The target is a MarR family winged helix-turn-helix transcriptional regulator from Marivivens.

Target sequence: MASPSVGELMTRFGMAAQLFQTRLEAGLAPYGLTIPQMSVLSHLVALAKPLRVTEIARAVEVGQPAVTKMLTKFENAGWVGFITSAEDRRSKAVVATDNGRKLLAEVQQSIFPTLGGFFSEWKSEDLANFSEYLKKVIQLMDDRPQTNI

Starting nanobody, numbered sequentially along its chain: QVQLVESGGGLVQAGGSLRLSCAASGRTFSLVLMGWFRQAQGKEREFVATINLENGVTYYTNSVKGRFTISRDDATNTVYLQMNSLKPEDTAIYYCAAIDEEDVKRNPIFLFFVYWGQGTQVTVSS

Here is the predicted structure of the unmutated complex.
């Protein structure tokens, strides 16, 4: 079996990434969420501790003004709250609310079967190999400093 | 590098109780969130409950609130799901899942649980 060319691999990787993003966007649309918004919410829920806007922006690689705008929307929707930092009363930290956690769980429950379902006919060994190769690709492409959230 | 093993499943009559356990092994010190999912035959996998391993905060899907309790052993990364007042609709394979700190720190997009167990069958007879 002939090996694919690097150009072919790059083309297929780009196509797969775009299709994945398109499907994720479609899954988020009924909830009024964009991918960056879902990323912010998921990190707040997963870490389950107060985070400053700068920490959020660094974790999700989005500019602080965009994060602040998202958080204002989330606060108005009741998904996050702001609390005053004990270390600096002018500094505010962000927490997910119970409604934000509920929203995240509902979104994940809605999207997980759809995206995971594409792999439902794959053998376990093929899934493991694919995951390992994706880890290698991520390691090779990721030149970011590790964040300290 | 993290392995999750569920236990405690079985056959139980409606109204009964079961306690599921999820033992985590390997590089467990970096785990930040663990939870339970379930998949009934012919249906999609659905979220059941989560617990944050640093602060103990829990969350439940609406259909199990008041009946199921997720908890952990403070001394280990073993997580439990106490299931009370079981209904035939709770019949499913129950999966344990986890996210570690590196997944949160390095993933700027969308977080899914990365580590999964093989599942344990819970069957509730009428």
């Amino acid at each position: 079996m002939a090996s694919p060319s690097v150009g072919e691999l790059m083309t297929r990787f780009g196509m797969a990434a775009q299709l994945f993003q398109t499907r994720l966007e479609a899954g988020l649309a009924p909830y009024g969420l964009t991918i960056p918004q879902m990323s912010v919410l998921s990190h707040l829920v997963a870490l389950a501790k107060p985070l400053r806007v700068t920490e959020i922006a660094r974790a999700v690689e989005v500019g602080q003004p965009a994060v602040t705008k998202m958080l204002t929307k989330f606060e108005n929707a009741g998904w996050v709250g702001f609390i005053t930092s004990a270390e600096d009363r002018r500094s505010k930290a962000v927490v997910a609310t119970d409604n934000g956690r509920k929203l995240l769980a509902e979104v994940q429950q809605s999207i997980f079967p759809t995206l995971g379902g594409f792999f439902s006919e794959w053998k376990s060994e093929d899934l493991a190999n694919f995951s390992e190769y994706l880890k290698k690709v991520i390691q090779l492409m990721d030149d970011r400093p590790q964040t300290n959230i | 590098q993290v392995q999750l093993v569920e236990s405690g499943g079985g056959l139980v009559q409606a109204g009964g109780s079961l306690r599921l356990s999820c033992a985590a092994s390997g590089r467990t010190f970096s785990l930040v969130l663990m939870g339970w999912f379930r998949q009934a035959q012919g249906k999609e996998r659905e979220f059941v409950a989560t617990i944050n391993l640093e602060n103990g905060v829990t969350y439940y899907t609406n259909s199990v609130k008041g009946r199921f309790t997720i908890s952990r052993d403070d001394a280990t990364n073993t997580v439990y799901l106490q299931m009370n007042s079981l209904k035939p609709e709770d019949t499913a394979i129950y999966y344990c899942a986890a996210i570690d700190e590196e997944d949160v720190k390095r993933n700027p997009i969308f977080l899914f649980f990365v580590y999964w167990g093989q599942g344990t069958q819970v069957t509730v007879s009428s």

Every structure and outcome here is a computed prediction, and none rests on measured binding.

## Design 1: P108G

Consider P108G in the binder's CDR3. Does it raise, lower or preserve predicted binding?

Result: It lowers it. Pro108 lies against target Val60 and Glu61, and its backbone hydrogen-bonds to target Ser39. The mutant cannot be placed reliably, so its contacts are unknown. Glycine may loosen a loop that proline holds in shape.

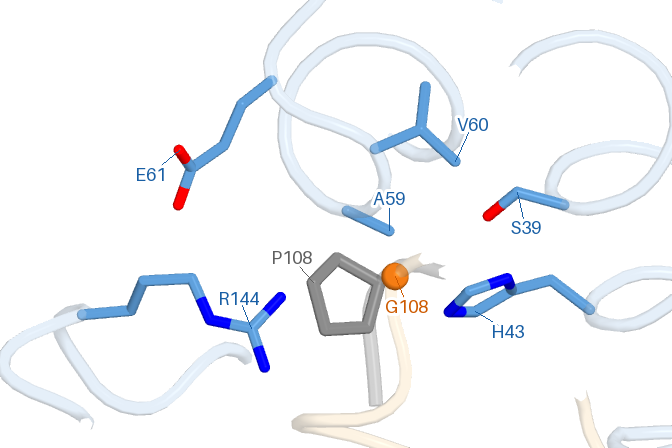
P108G near target Ser39, Val60 and Glu61, with the old side chain gray, the new residue orange and the target blue. These views use one predicted model apiece and draw its polar contacts as dashes; the text counts only contacts that most of the models share.

## Design 2: K105G/R106S

Is predicted binding increased, decreased or unchanged by K105G/R106S in CDR3?

Result: Decreased. In the parent sequence, Lys105 touches target Thr147 and Asn148, while Arg106 forms a salt bridge with target Asp142. Losing that charge pair is a plausible cost, but the mutations come together and yield no dependable model of the complex.

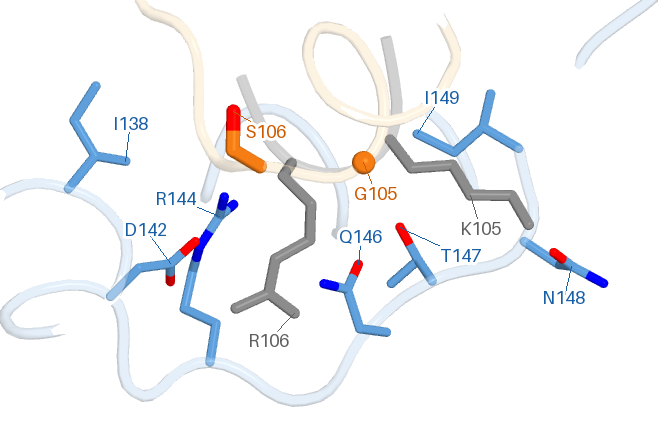
K105G/R106S beside target Asp142, Arg144, Thr147 and Asn148.

## Design 3: V32L/L111I

True or false: would V32L/L111I outperform the parent sequence?

Result: True, it is predicted to bind better. In CDR1, Val32 has no consistent contact, whereas the longer Leu32 reaches target Leu47. In CDR3, Ile111 keeps leucine's contacts with target Ser42 and His43 and adds Ala46, though the backbone hydrogen bond to target Gln108 is absent here. Either mutation could help through closer nonpolar packing. Both are carried forward.

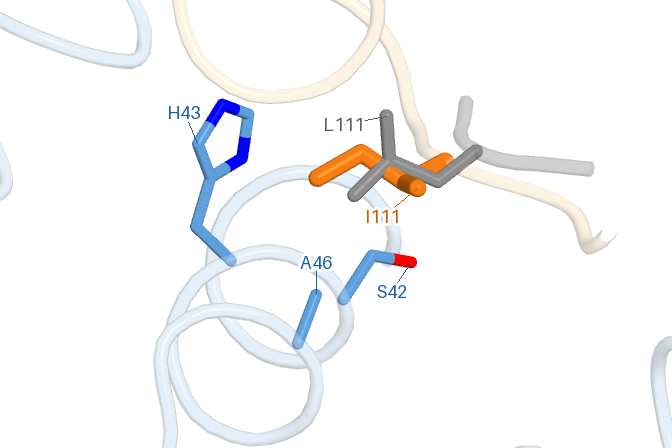
L111I against target Ser42, His43 and Ala46.

## Design 4: K105R/I109L

If we introduce K105R/I109L in CDR3, should we expect the binder to improve?

Result: Yes, improvement is expected. Lys105 only grazes target Thr147 and Ile149, while Arg105 hydrogen-bonds to the Ile149 backbone, despite the like charge of target Lys49 nearby. Leu109 has only light contacts where isoleucine rests on target Ile35 and bonds through its backbone to Ser39. The contacts point toward arginine, but neither mutation is tested alone. Both join the parent sequence.

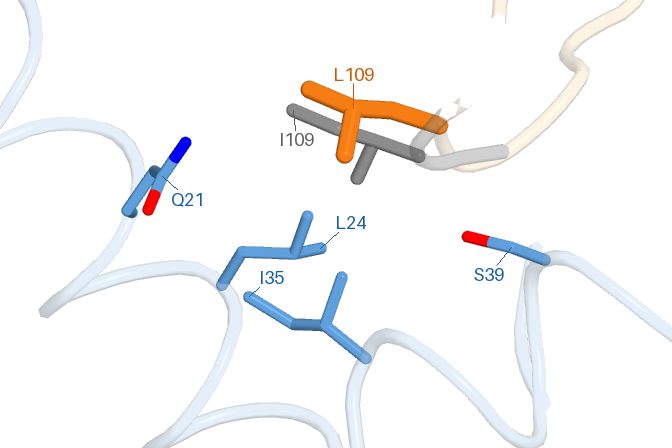
I109L near target Leu24, Ile35 and Ser39.

## Design 5: N107P/P108S

How does N107P/P108S in CDR3 look for binding?

Result: Very poor; predicted binding deteriorates sharply. Pro107 touches target His43, Ala59 and Val60 but lacks the backbone hydrogen bond from Asn107 to His43. Ser108 gives up proline's packing on target Val60 and Glu61. The binder shifts, and its Asn52 loses target Ala46 and Ala48. Moving the proline probably reshapes the loop.

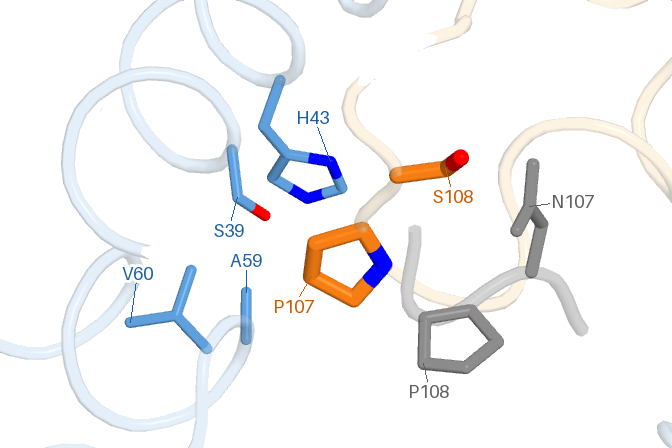
N107P/P108S near target Ser39, His43 and Val60, with the old binder overlaid on the new pose.

## Design 6: Y59N/F112L

Consider Y59N/F112L. Does it raise, lower or preserve predicted binding?

Result: It lowers it greatly. In CDR2, Tyr59 rests on target Ala48 and Arg101; Asn59 loses Ala48 but hydrogen-bonds to Arg101. In CDR3, binder Phe112 lies against target Gln108, while Leu112 merely brushes the target's own Phe112. Two aromatic rings go at once, so this design cannot separate their costs.

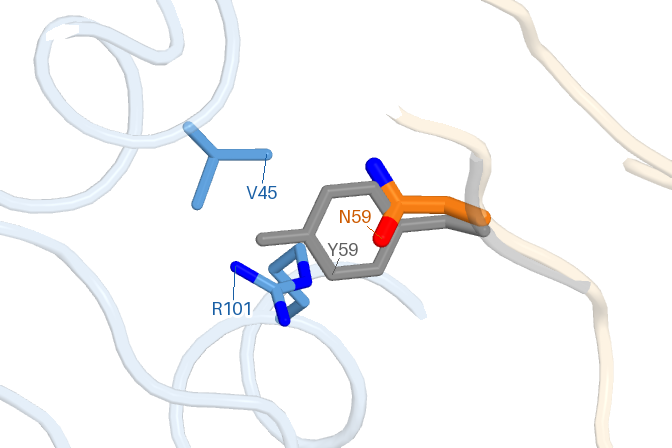
Y59N near target Val45 and Arg101, with the old binder overlaid on the new pose.

## Design 7: L109F

True or false: would L109F in CDR3 outperform the parent sequence?

Result: True, its predicted binding is stronger. Leu109 only skims the surface. Phe109 settles against target Phe20, Leu24 and Ile35, and its backbone hydrogen-bonds to target Ser39. The larger ring appears to fill a hydrophobic patch that leucine leaves mostly open. L109F is carried forward.

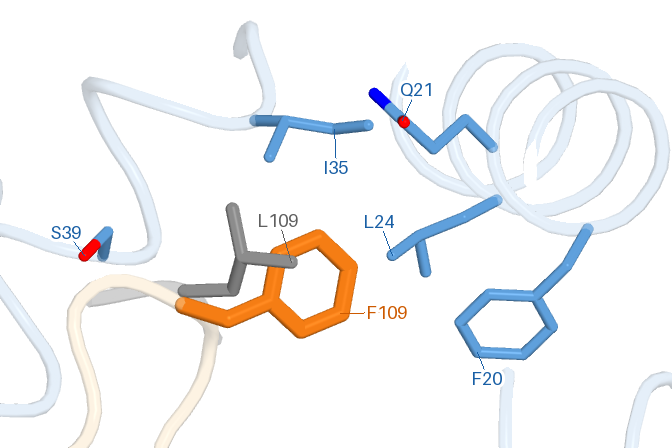
L109F among target Phe20, Leu24, Ile35 and Ser39.

## Design 8: N52D

If we introduce N52D in CDR2, should we expect an improvement?

Result: No, expect a steep decline. Asn52 hydrogen-bonds to the backbone of target Ala46 and Leu47. Asp52 still touches target Ala48 but loses those bonds. The likely reason is that an amide can donate hydrogen bonds to backbone carbonyls, which a carboxylate of similar size cannot.

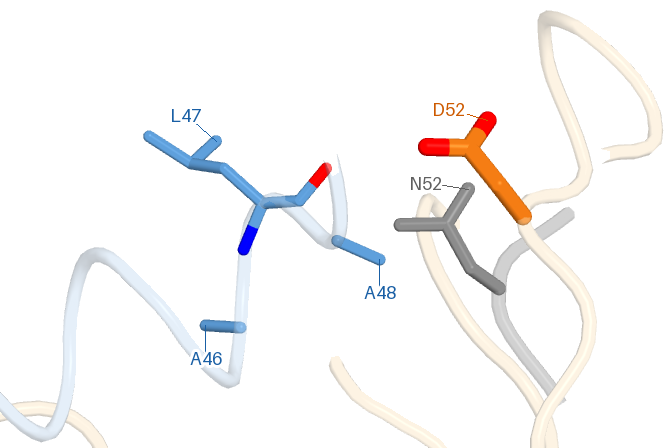
N52D beside target Ala46, Leu47 and Ala48.

## Design 9: Y59A

How does Y59A in CDR2 look for binding?

Result: Unremarkable, with predicted binding about unchanged. Tyr59 contacts target Asp98 and Arg101, and alanine keeps only Arg101. The ring seems dispensable, which casts suspicion on F112L in design 6, although asparagine could carry its own cost. The parent sequence keeps Tyr59.

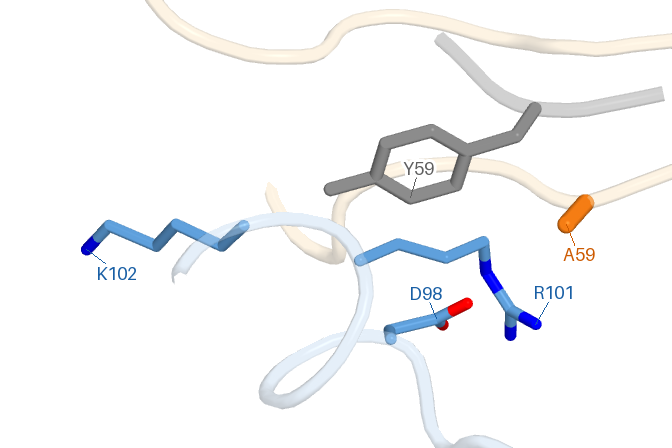
Y59A near target Asp98, Arg101 and Lys102.

## Design 10: R105K/F109Y

Consider R105K/F109Y in CDR3. Does it raise, lower or preserve predicted binding?

Result: It lowers it. Lys105 loses arginine's hydrogen bond to target Ile149 and finds no lasting partner. Tyr109 keeps target Leu24, Ile35 and Ser39 but loses Phe20, perhaps because a hydroxyl suits this nonpolar patch poorly. Either mutation could be responsible.

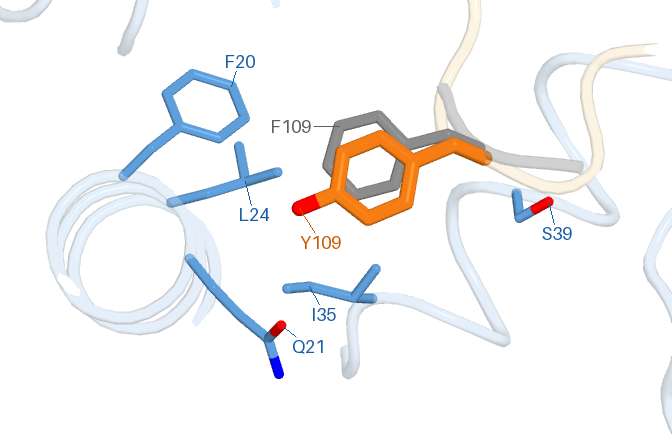
F109Y near target Phe20, Leu24 and Ile35.

## Design 11: I111R

Is predicted binding increased, decreased or unchanged by I111R in CDR3?

Result: Greatly decreased. Ile111 sits against target Ser42 and His43, with backbone hydrogen bonds to Ser42 and Gln108. The arginine variant has no trustworthy placement on the target. A long, charged side chain is probably hard to accommodate at this closely packed spot.

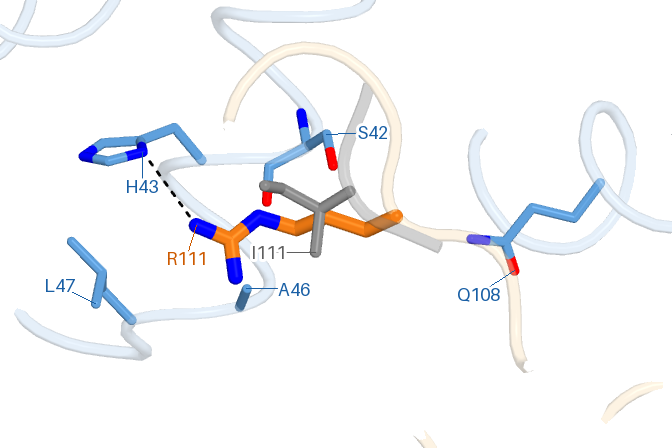
I111R near target Ser42, His43 and Gln108.

## Design 12: N55W/F110Y

True or false: would N55W/F110Y outperform the parent sequence?

Result: False, it is predicted to underperform badly. In CDR2, Trp55 trades asparagine's hydrogen bond to the target Ala48 backbone for contact with Lys49. In CDR3, Tyr110 keeps target Leu24 and Met38 and adds Phe20, but neighboring binder Phe109 loses Phe20 and Leu24. The lost bond, competition between the rings, or both may explain the drop.

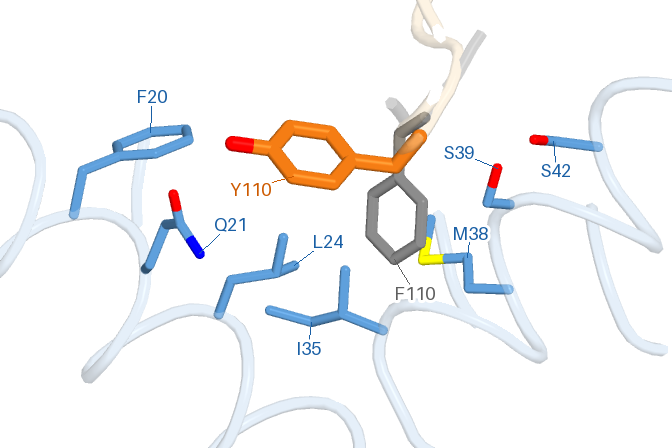
F110Y among target Phe20, Leu24 and Met38.

## Design 13: D100T/N107Y

If we introduce D100T/N107Y in CDR3, should we expect the binder to improve?

Result: No, expect a large decline. Neither Asp100 nor Thr100 makes a stable target contact, and Tyr107 retains the backbone hydrogen bond to target His43. These contacts do not explain the outcome. Elsewhere, binder Asn52 and Arg105 lose their bonds to target Leu47 and Ile149, respectively, hinting at an indirect effect on loop shape.

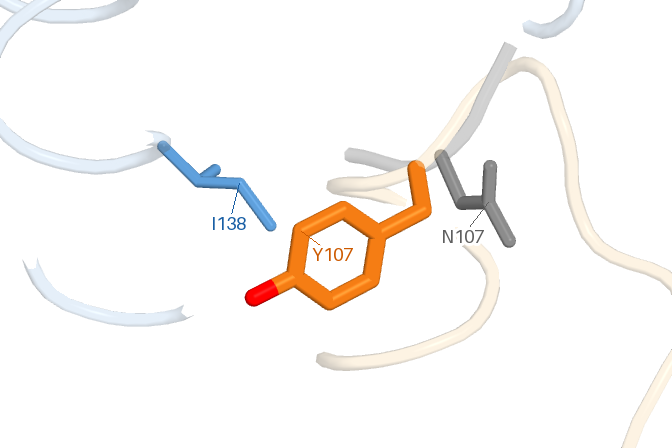
N107Y near target Ile138.

## Design 14: V57I

How does V57I in CDR2 look for binding?

Result: Poor; modelled binding deteriorates. Val57 rests on target Ala48, while Ile57 meets Lys49 instead. Binder Asn52 and Asn55 lose their hydrogen bonds to the backbone of target Ala46 and Ala48. One extra carbon may be enough to nudge CDR2 out of register.

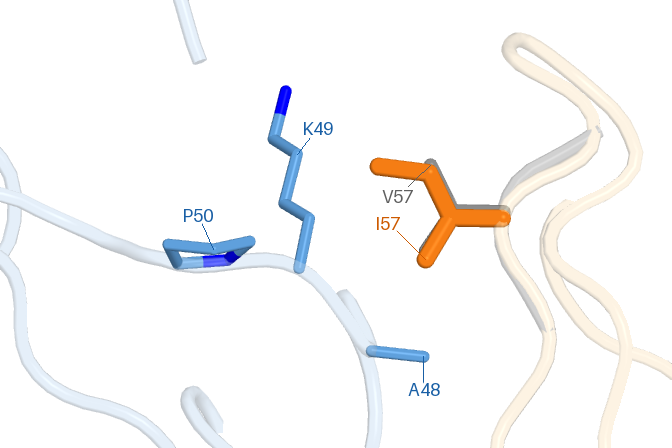
V57I near target Ala48, Lys49 and Pro50, with the old binder overlaid on the new pose.

## Design 15: N107Y/V114L

Consider N107Y/V114L in CDR3. Does it raise, lower or preserve predicted binding?

Result: It lowers it. Tyr107 keeps the bond to target His43, adds packing on Ile138 and Asp142, and hydrogen-bonds to Asp142. Binder position 114 has no regular target contact before or after. However, binder Ile111 loses target Ser42 and His43, so the new contacts may come at the expense of more valuable ones.

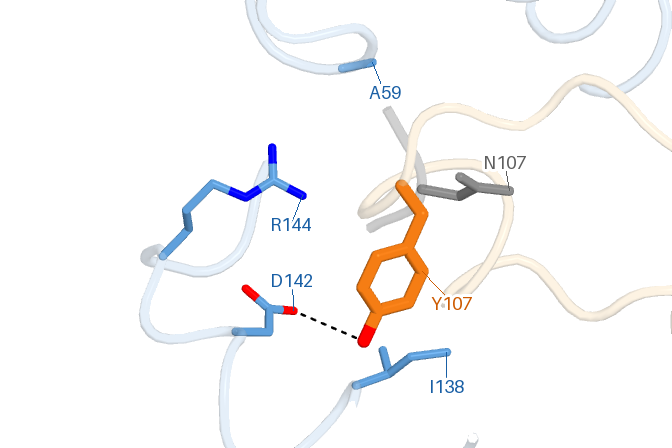
N107Y near target Ile138, Asp142 and Arg144.

## Design 16: Y59K

Is predicted binding increased, decreased or unchanged by Y59K in CDR2?

Result: Sharply decreased. Lys59 loses tyrosine's contact with target Asp98 and places a positive charge beside target Arg101. Since alanine is tolerated here, charge repulsion is a likelier cause than the missing ring.

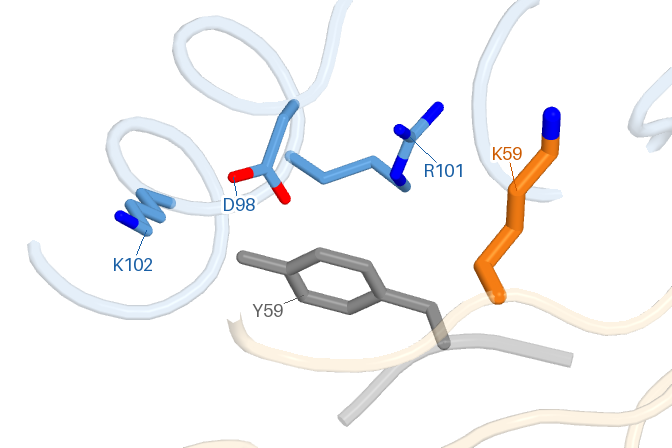
Y59K beside target Asp98, Arg101 and Lys102.

## Design 17: I111G

True or false: would I111G in CDR3 outperform the parent sequence?

Result: False, predicted binding is far weaker. Isoleucine's packing on target Ser42 and His43 and its backbone hydrogen bonds give way to faint contact with Ser42 and Gln108. Together with I111R, this suggests that the site needs nonpolar bulk, which may also hold the backbone in position.

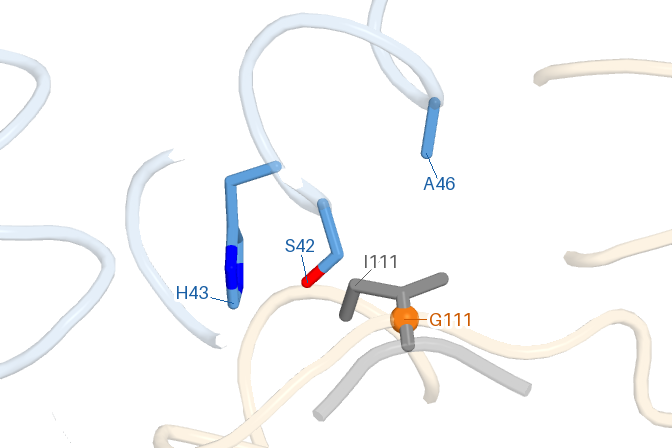
I111G near target Ser42, His43 and Ala46.

## Design 18: R106S

If we introduce R106S in CDR3, should we expect an improvement?

Result: No, expect a decline. Arg106 forms a salt bridge with target Asp142 and hydrogen-bonds to the backbone of Arg144 and Pro145. Serine keeps only the bond from its own backbone to Arg144. Arginine's interactions seem to outweigh the like charge of target Arg144, and their loss may account for part of the decline in design 2.

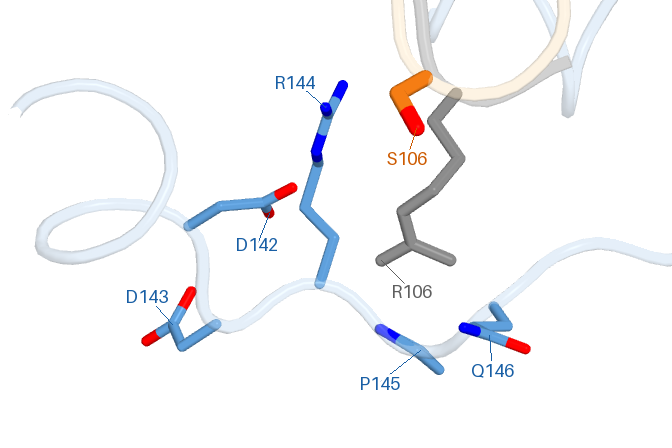
R106S near target Asp142, Arg144 and Pro145.

## What the predictions favor

The best sequence is design 7, which differs from the start by V32L/K105R/I109F/L111I. It is predicted to bind far better, and its interface is modelled with confidence.

Final sequence: QVQLVESGGGLVQAGGSLRLSCAASGRTFSLLLMGWFRQAQGKEREFVATINLENGVTYYTNSVKGRFTISRDDATNTVYLQMNSLKPEDTAIYYCAAIDEEDVRRNPFFIFFVYWGQGTQVTVSS

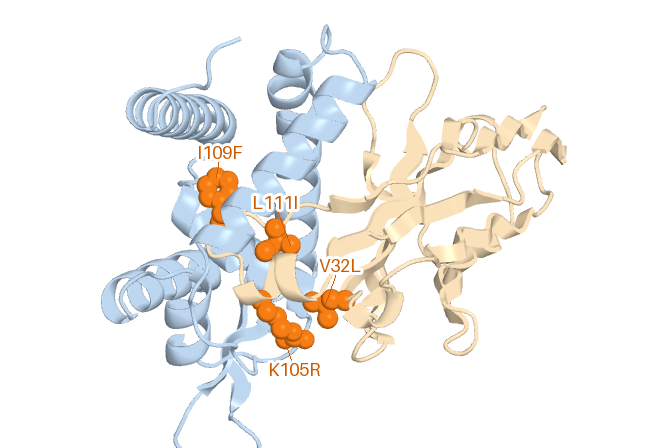
The final complex, with the target pale blue, the binder pale orange and the side chains that differ from the start as orange spheres.

The predictions favor a hydrophobic center in CDR3: Phe109 against target Phe20, Leu24 and Ile35, Phe110 against target Leu24 and Met38, and Ile111 against target Ser42 and His43. Binder Pro108 probably shapes this stretch, and Arg106 supplies a long, positive partner for target Asp142. Binder Leu32, Arg105, Asn107, Phe110 and Phe112 look worth keeping, though each is tested only in paired mutations.

In CDR2, they favor compact residues around target Ala46 to Ala48: a hydrogen-bond donor at Asn52, valine at 57 and probably asparagine at 55. Binder position 59 tolerates tyrosine or alanine.

They disfavor glycine at binder positions 108 and 111, positive charge at 59 and 111, negative charge at 52, a short side chain at 106 and extra bulk at 57. Added contacts are best avoided when they displace the central packing or the hydrogen bonds to the target's backbone.